Reading the interface of a minibinder for a Belliella collagen triple helix repeat protein

The starting design is a helical minibinder of 93 residues, set against a collagen triple helix repeat protein from Belliella, or possibly one domain of it. Structures and outcomes here are all computed, so every verdict comes from a prediction and none from an experiment.

Target sequence: MKNLMKVLLVLGLGTFFACEGPPGPPGLDGRDGLDGINILGEVFEEENINFNAANGFRSDFYEFNPPMEPSDKLLAFILWDVVDGTDVWRALPQTNFDFQEGIFSYTYYFTRFGFSFAMEGNFNLGILPPEYTSNQIFRVVIFPADFASSNARVNLDDYDAVMEMLNKSESDVVKLQPKK

Starting design: GYGIEDFPELKEVLRSPKMAEQLLVLLIQFVAQNDPDMSEEEAEELGDDLEDAVDAADSVEEKAKVVIAFAAENGVMGLSLSKLIYQVERANQ

The binder's helix 2 lies along the target's N-terminal helix and reaches the target's Asn50, Pro130 and Ser134. Helix 3 also meets that N-terminal helix, with binder Asp52 forming a salt bridge to target Lys2. Helix 5 rests on strands and loops that include the target's Glu45, Leu79 and Ile137. Every replacement below is in the binder, and each mutant is compared with the running best, initially this design.

What does Gln87Tyr do in helix 5, where the glutamine lies against target Glu47 and hydrogen-bonds to target Asn135? Computed binding drops sharply, and the model cannot place the mutant reliably. The larger ring may fit poorly where a slim amide served.

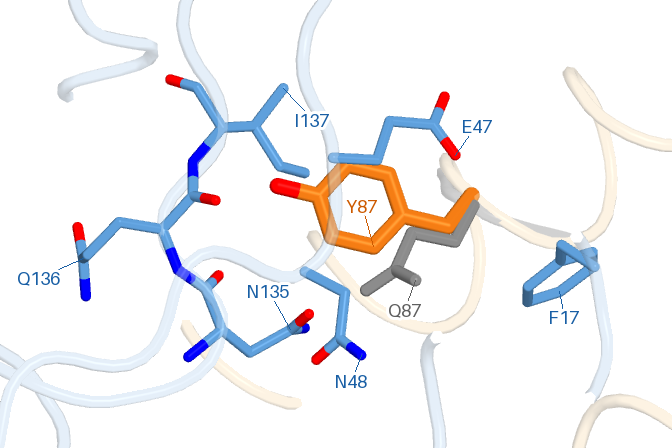
Gln87Tyr laid onto the earlier pose near target Glu47, Asn135 and Ile137, with the old side chain gray, the new one orange and target residues blue. Throughout, dashed lines are the polar contacts of just the one model drawn; some don't hold up in repeat predictions, and the text doesn't count them.

How does Gln33Glu/Glu44Asp/Glu51Gln fare? Gln33, in helix 2, hydrogen-bonds to target Asn50, while Glu44 and Glu51, in helix 3, touch the target's Lys6 and Met1 respectively. The prediction is about level, so the running best stays. The pose shifts: Glu33 only grazes Asn50, Asp44 meets target Lys2, Gln51 has no steady partner, and helix 2 loses some packing. These modest chemical changes seem tolerable together.

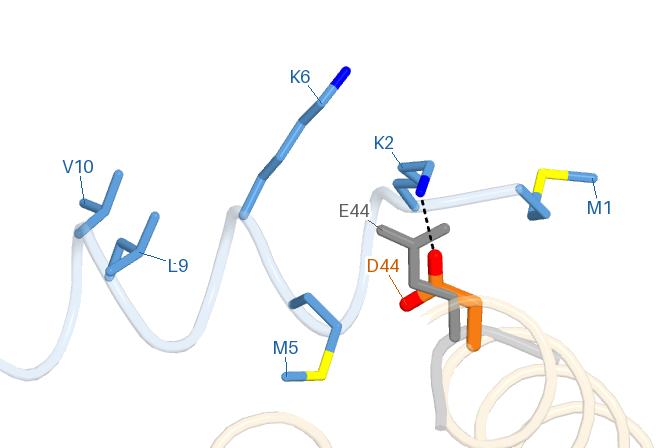
Glu44Asp beside target Lys2, Met5 and Lys6.

What about Glu9Asp/Asn34Asp/Glu44Lys? Glu9, in helix 1, brushes target Gly85; Asn34, in helix 2, touches target Pro130 and hydrogen-bonds to target Ser134; Glu44 meets target Lys6. By the model, this mutant is far less likely to bind, and no dependable pose emerges. Lys44 could repel the target's lysines, and Asp34 can no longer donate a side-chain hydrogen bond, but their effects cannot be separated.

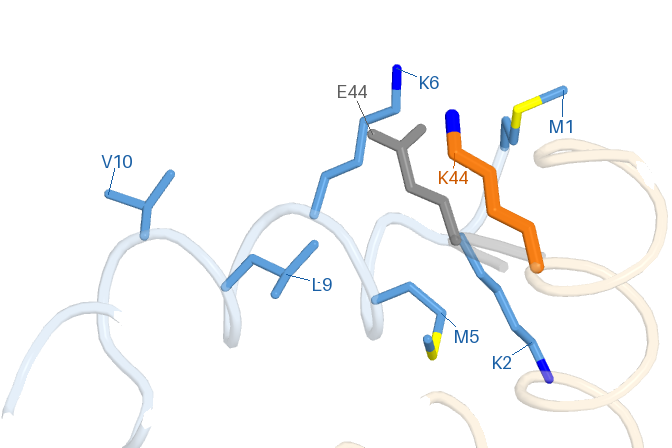
Glu44Lys with the target's Lys2, Lys6 and Leu9.

What happens with Met77His, at a loop position that rests against target Glu131? It comes out far ahead in the prediction and becomes the running best. His77 touches the same glutamate, while binder Gln22 loses contact with target Phe16. A polar ring may suit an acidic neighbor better than methionine does, though the contacts do not explain so large a gain.

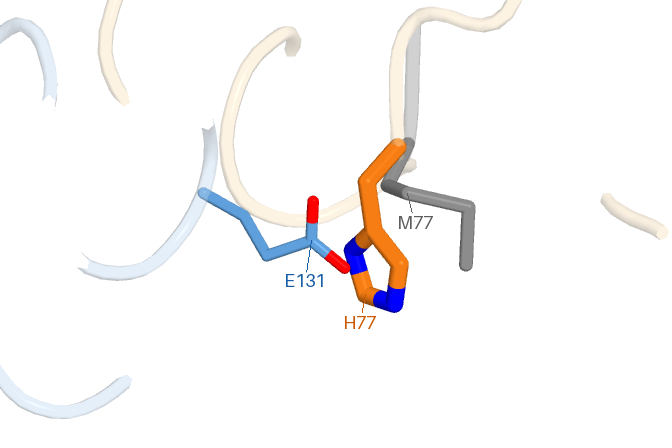
Met77His next to target Glu131.

How does Gln33Ser affect the glutamine that hydrogen-bonds to target Asn50? Computed binding goes down. Ser33 makes no lasting contact, probably because it is too short to span the gap.

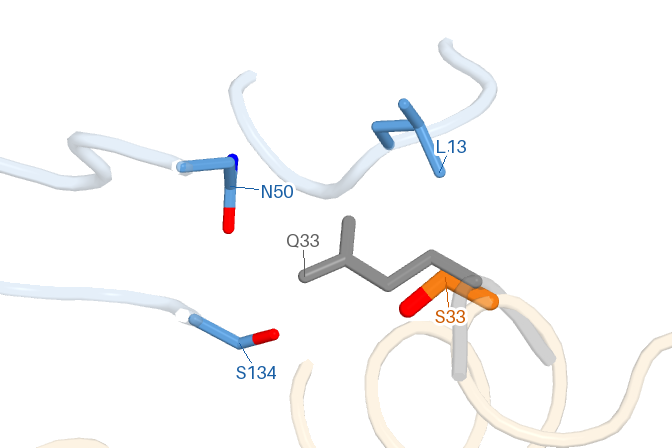
Gln33Ser with target Leu13, Asn50 and Ser134.

What follows from Ser82Phe, where the helix 5 serine sits against target Val82? The mutant falls behind in the prediction. Phe82 touches the target's Leu79 as well as Val82, but binder Phe30 leaves target Ser134 and Asn135, and binder Gln33 loses its hydrogen bond to Asn50. Binder Asp6 also nears the like-charged target Asp84. Despite some new contacts elsewhere, the ring seems to gain its packing by unsettling helix 2.

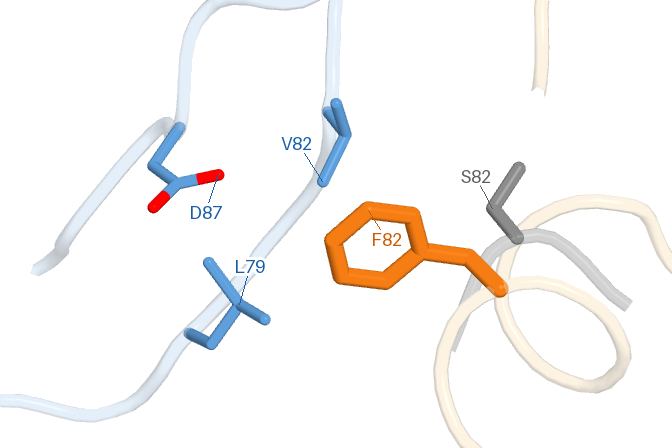
Ser82Phe near the target's Leu79, Val82 and Asp87.

Where does Glu44Arg/Leu79Ala/Arg90Trp lead? Glu44 now touches target Met5 and Leu9, and binder Leu79, in helix 5, touches target Asp81. Arg90, further along that helix, forms a salt bridge with target Glu45 and a hydrogen bond to the backbone of target Val173, although it lies near target Arg139. Computed binding falls steeply, leaving the pose uncertain. Losing the salt bridge, shrinking position 79 and placing positive charge near the target's lysines could each contribute.

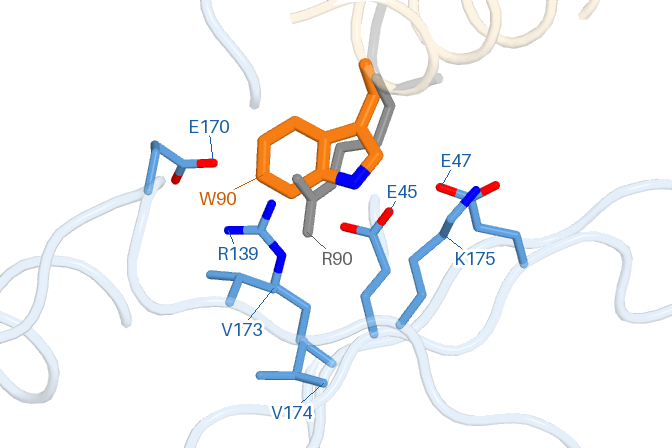
Arg90Trp laid onto the earlier pose near target Glu45, Arg139 and Val173.

What is the effect of Tyr86Arg? This helix 5 tyrosine hydrogen-bonds to the target's Glu45 and Arg139 and packs against its Leu79, Asp87 and Ile137. The mutant is much less likely to bind, by the model. Arg86 forms a salt bridge with Asp87 but gives up the tyrosine's other contacts, and binder Phe30 moves from the target's Pro130, Ser134 and Asn135 to Glu131. A charge pair apparently cannot replace a ring that covers nonpolar surface while its hydroxyl serves polar neighbors.

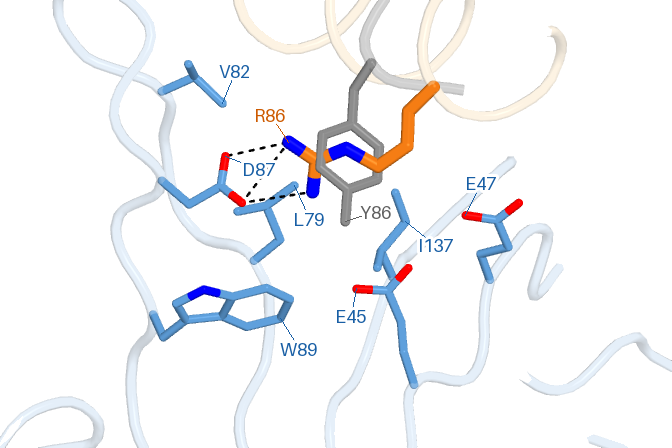
Tyr86Arg among the target's Glu45, Leu79, Asp87 and Ile137.

And Glu9Arg/Glu21Gln/Ser80Pro? The old residues touch the target only lightly: Glu9 at Gly85, Glu21 of helix 2 at Asn3 and Leu4, and Ser80 of helix 5 at Pro130 and Glu131. The prediction puts this mutant far behind, with no trustworthy placement. Such faint contacts explain little. Proline may distort helix 5, though the other replacements could share the blame.

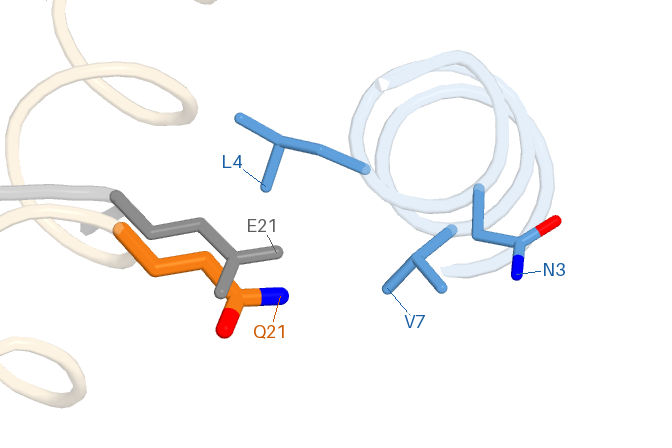
Glu21Gln beside target Asn3, Leu4 and Val7.

How does the model take Lys83Tyr? This helix 5 lysine packs against the target's Leu79 and Ile137 and hydrogen-bonds to its Gln136 and Leu79 backbone. Computed binding plunges, and the mutant finds no reliable pose. A rigid ring probably cannot copy the way a flexible chain passes nonpolar residues and delivers an amino group beyond them.

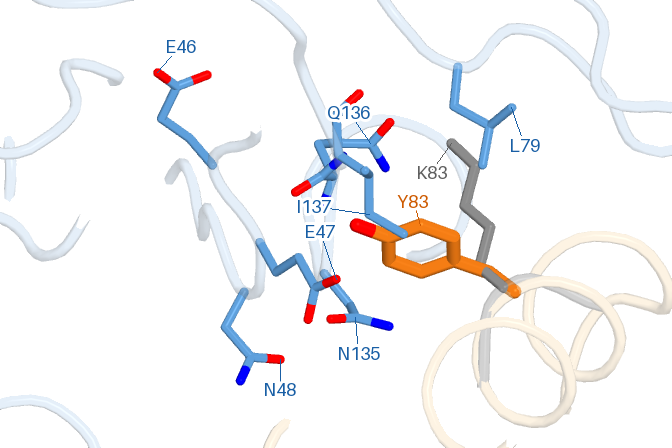
Lys83Tyr laid onto the earlier pose near the target's Leu79, Gln136 and Ile137.

What comes of Gln29Glu in helix 2, where the glutamine now touches target Leu11? This mutant is more likely to bind, by the model, and takes over as the running best, keeping His77. Glu29 only skims the target's Leu8, Leu9 and Leu13, so its contacts offer no clear reason for the gain.

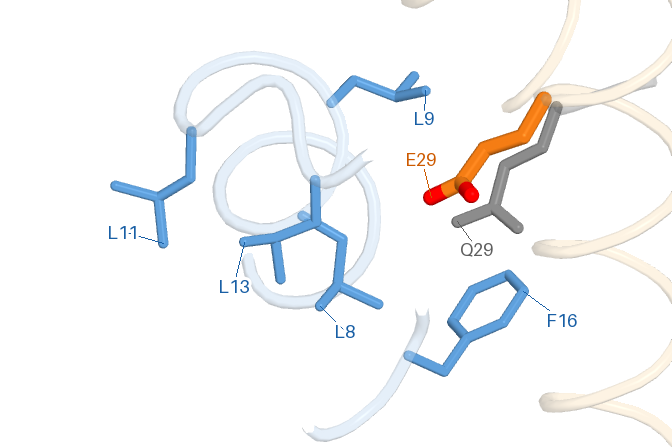
Gln29Glu alongside target Leu8, Leu9, Leu11 and Leu13.

Does Gly78Pro matter, at the start of helix 5 where the glycine has no steady target partner? Computed binding hardly moves, and the replacement is not kept. Pro78 also stays clear of the target, and proline is often tolerated at the beginning of a helix.

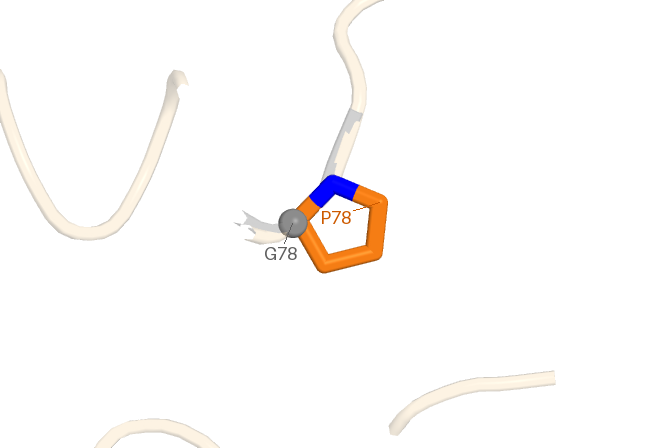
Gly78Pro, with no target residue close enough to draw.

What does Asp6Asn/Phe7Leu/Ile28Val bring? Loop residues Asp6 and Phe7 make no regular target contact, while Ile28, in helix 2, rests on target Leu9. The mutant comes out about even in the prediction and is set aside. Asn6 hydrogen-bonds to the backbone of target Gly85, Val28 touches target Leu8, and binder Glu51 gains target Leu4. New contacts evidently need not add up to an advantage.

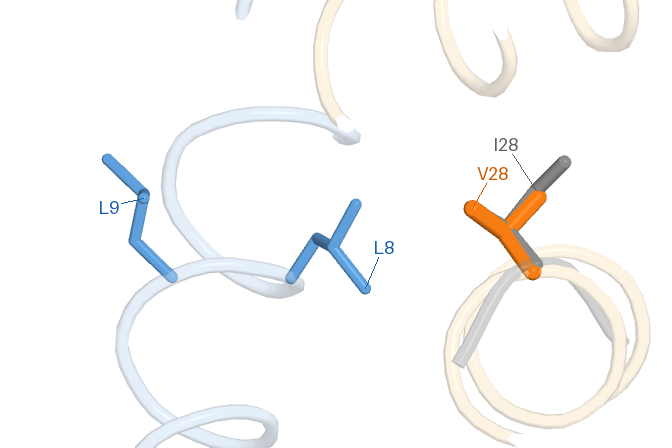
Ile28Val against target Leu8 and Leu9.

What does Phe7Leu do alone, at that loop position without a target partner? Computed binding is essentially unchanged, and the running best stands. Leu7 makes no steady contact either, and binder Gln87 loses its packing with target Glu47 at no apparent cost.

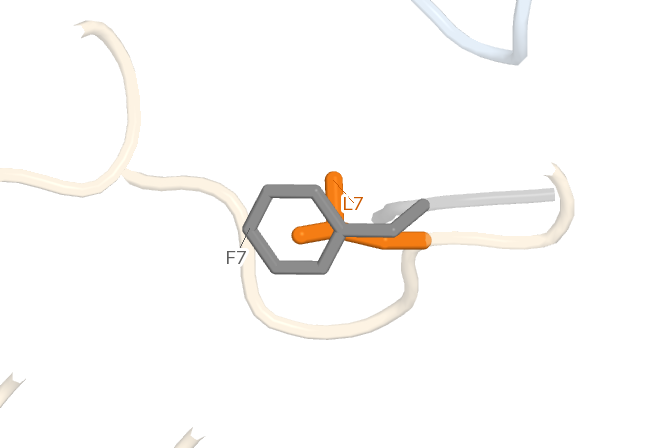
Phe7Leu, with no target residue near enough to show.

How does Leu26Tyr/Ile28Val/Leu79Met compare? Leu26, in helix 2, currently has no stable target contact, Ile28 touches target Leu9, and binder Leu79 touches target Asp81. Computed binding goes up, making this the running best. Tyr26 remains without a partner and Val28 just brushes Leu9, but Met79 reaches the target's Glu131 and Tyr132 as well as Asp81. Binder Val25 gains target Met5 and binder Tyr86 gains target Val82, while Arg90 loses its backbone hydrogen bond. Methionine's flexible reach is a plausible contributor, but no mutant isolates it.

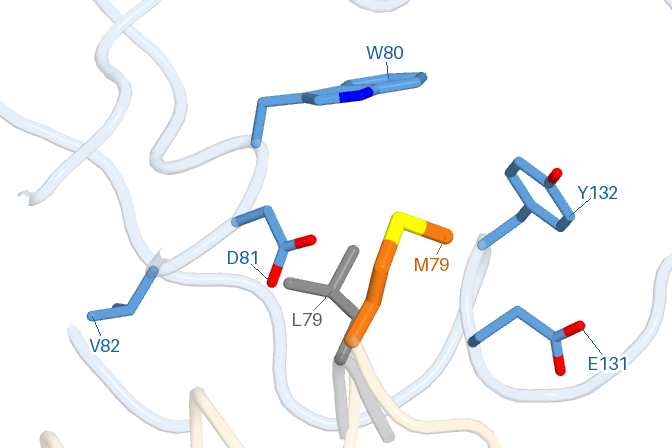
Leu79Met among target Asp81, Glu131 and Tyr132.

That mutant is the best overall. It carries Leu26Tyr/Ile28Val/Gln29Glu/Met77His/Leu79Met and comes out far ahead of the start in the prediction, with a confidently modelled interface.

Final design: GYGIEDFPELKEVLRSPKMAEQLLVYLVEFVAQNDPDMSEEEAEELGDDLEDAVDAADSVEEKAKVVIAFAAENGVHGMSLSKLIYQVERANQ

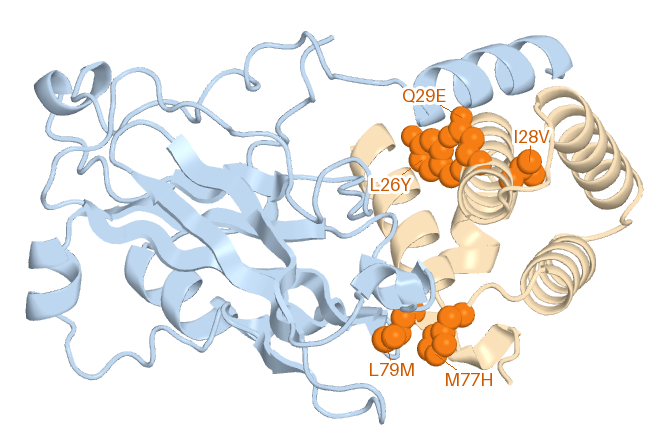
The whole final complex, target pale blue and binder pale orange, with side chains that differ from the start as orange spheres.

For this target, the predictions favor an interface carried by helix 5: a flexible lysine at binder position 83, a tyrosine at 86 that both packs and hydrogen-bonds, and a slim amide at 87. They favor histidine over methionine at 77, beside target Glu131, and a small residue at 82. Met79 and the salt bridge from Arg90 to target Glu45 belong to the best design, though neither was tested alone. In helix 2, they favor glutamate over glutamine at 29 and a polar side chain at 33 long enough to approach target Asn50, with Phe30 and Asn34 staying against the target's Pro130 and Ser134.

The predictions disfavor aromatic rings at binder positions 82, 83 and 87, arginine at 86 and serine at 33. Positive charge at 44, near the target's lysines, and proline at 80 are also suspect, although both appeared only alongside other replacements.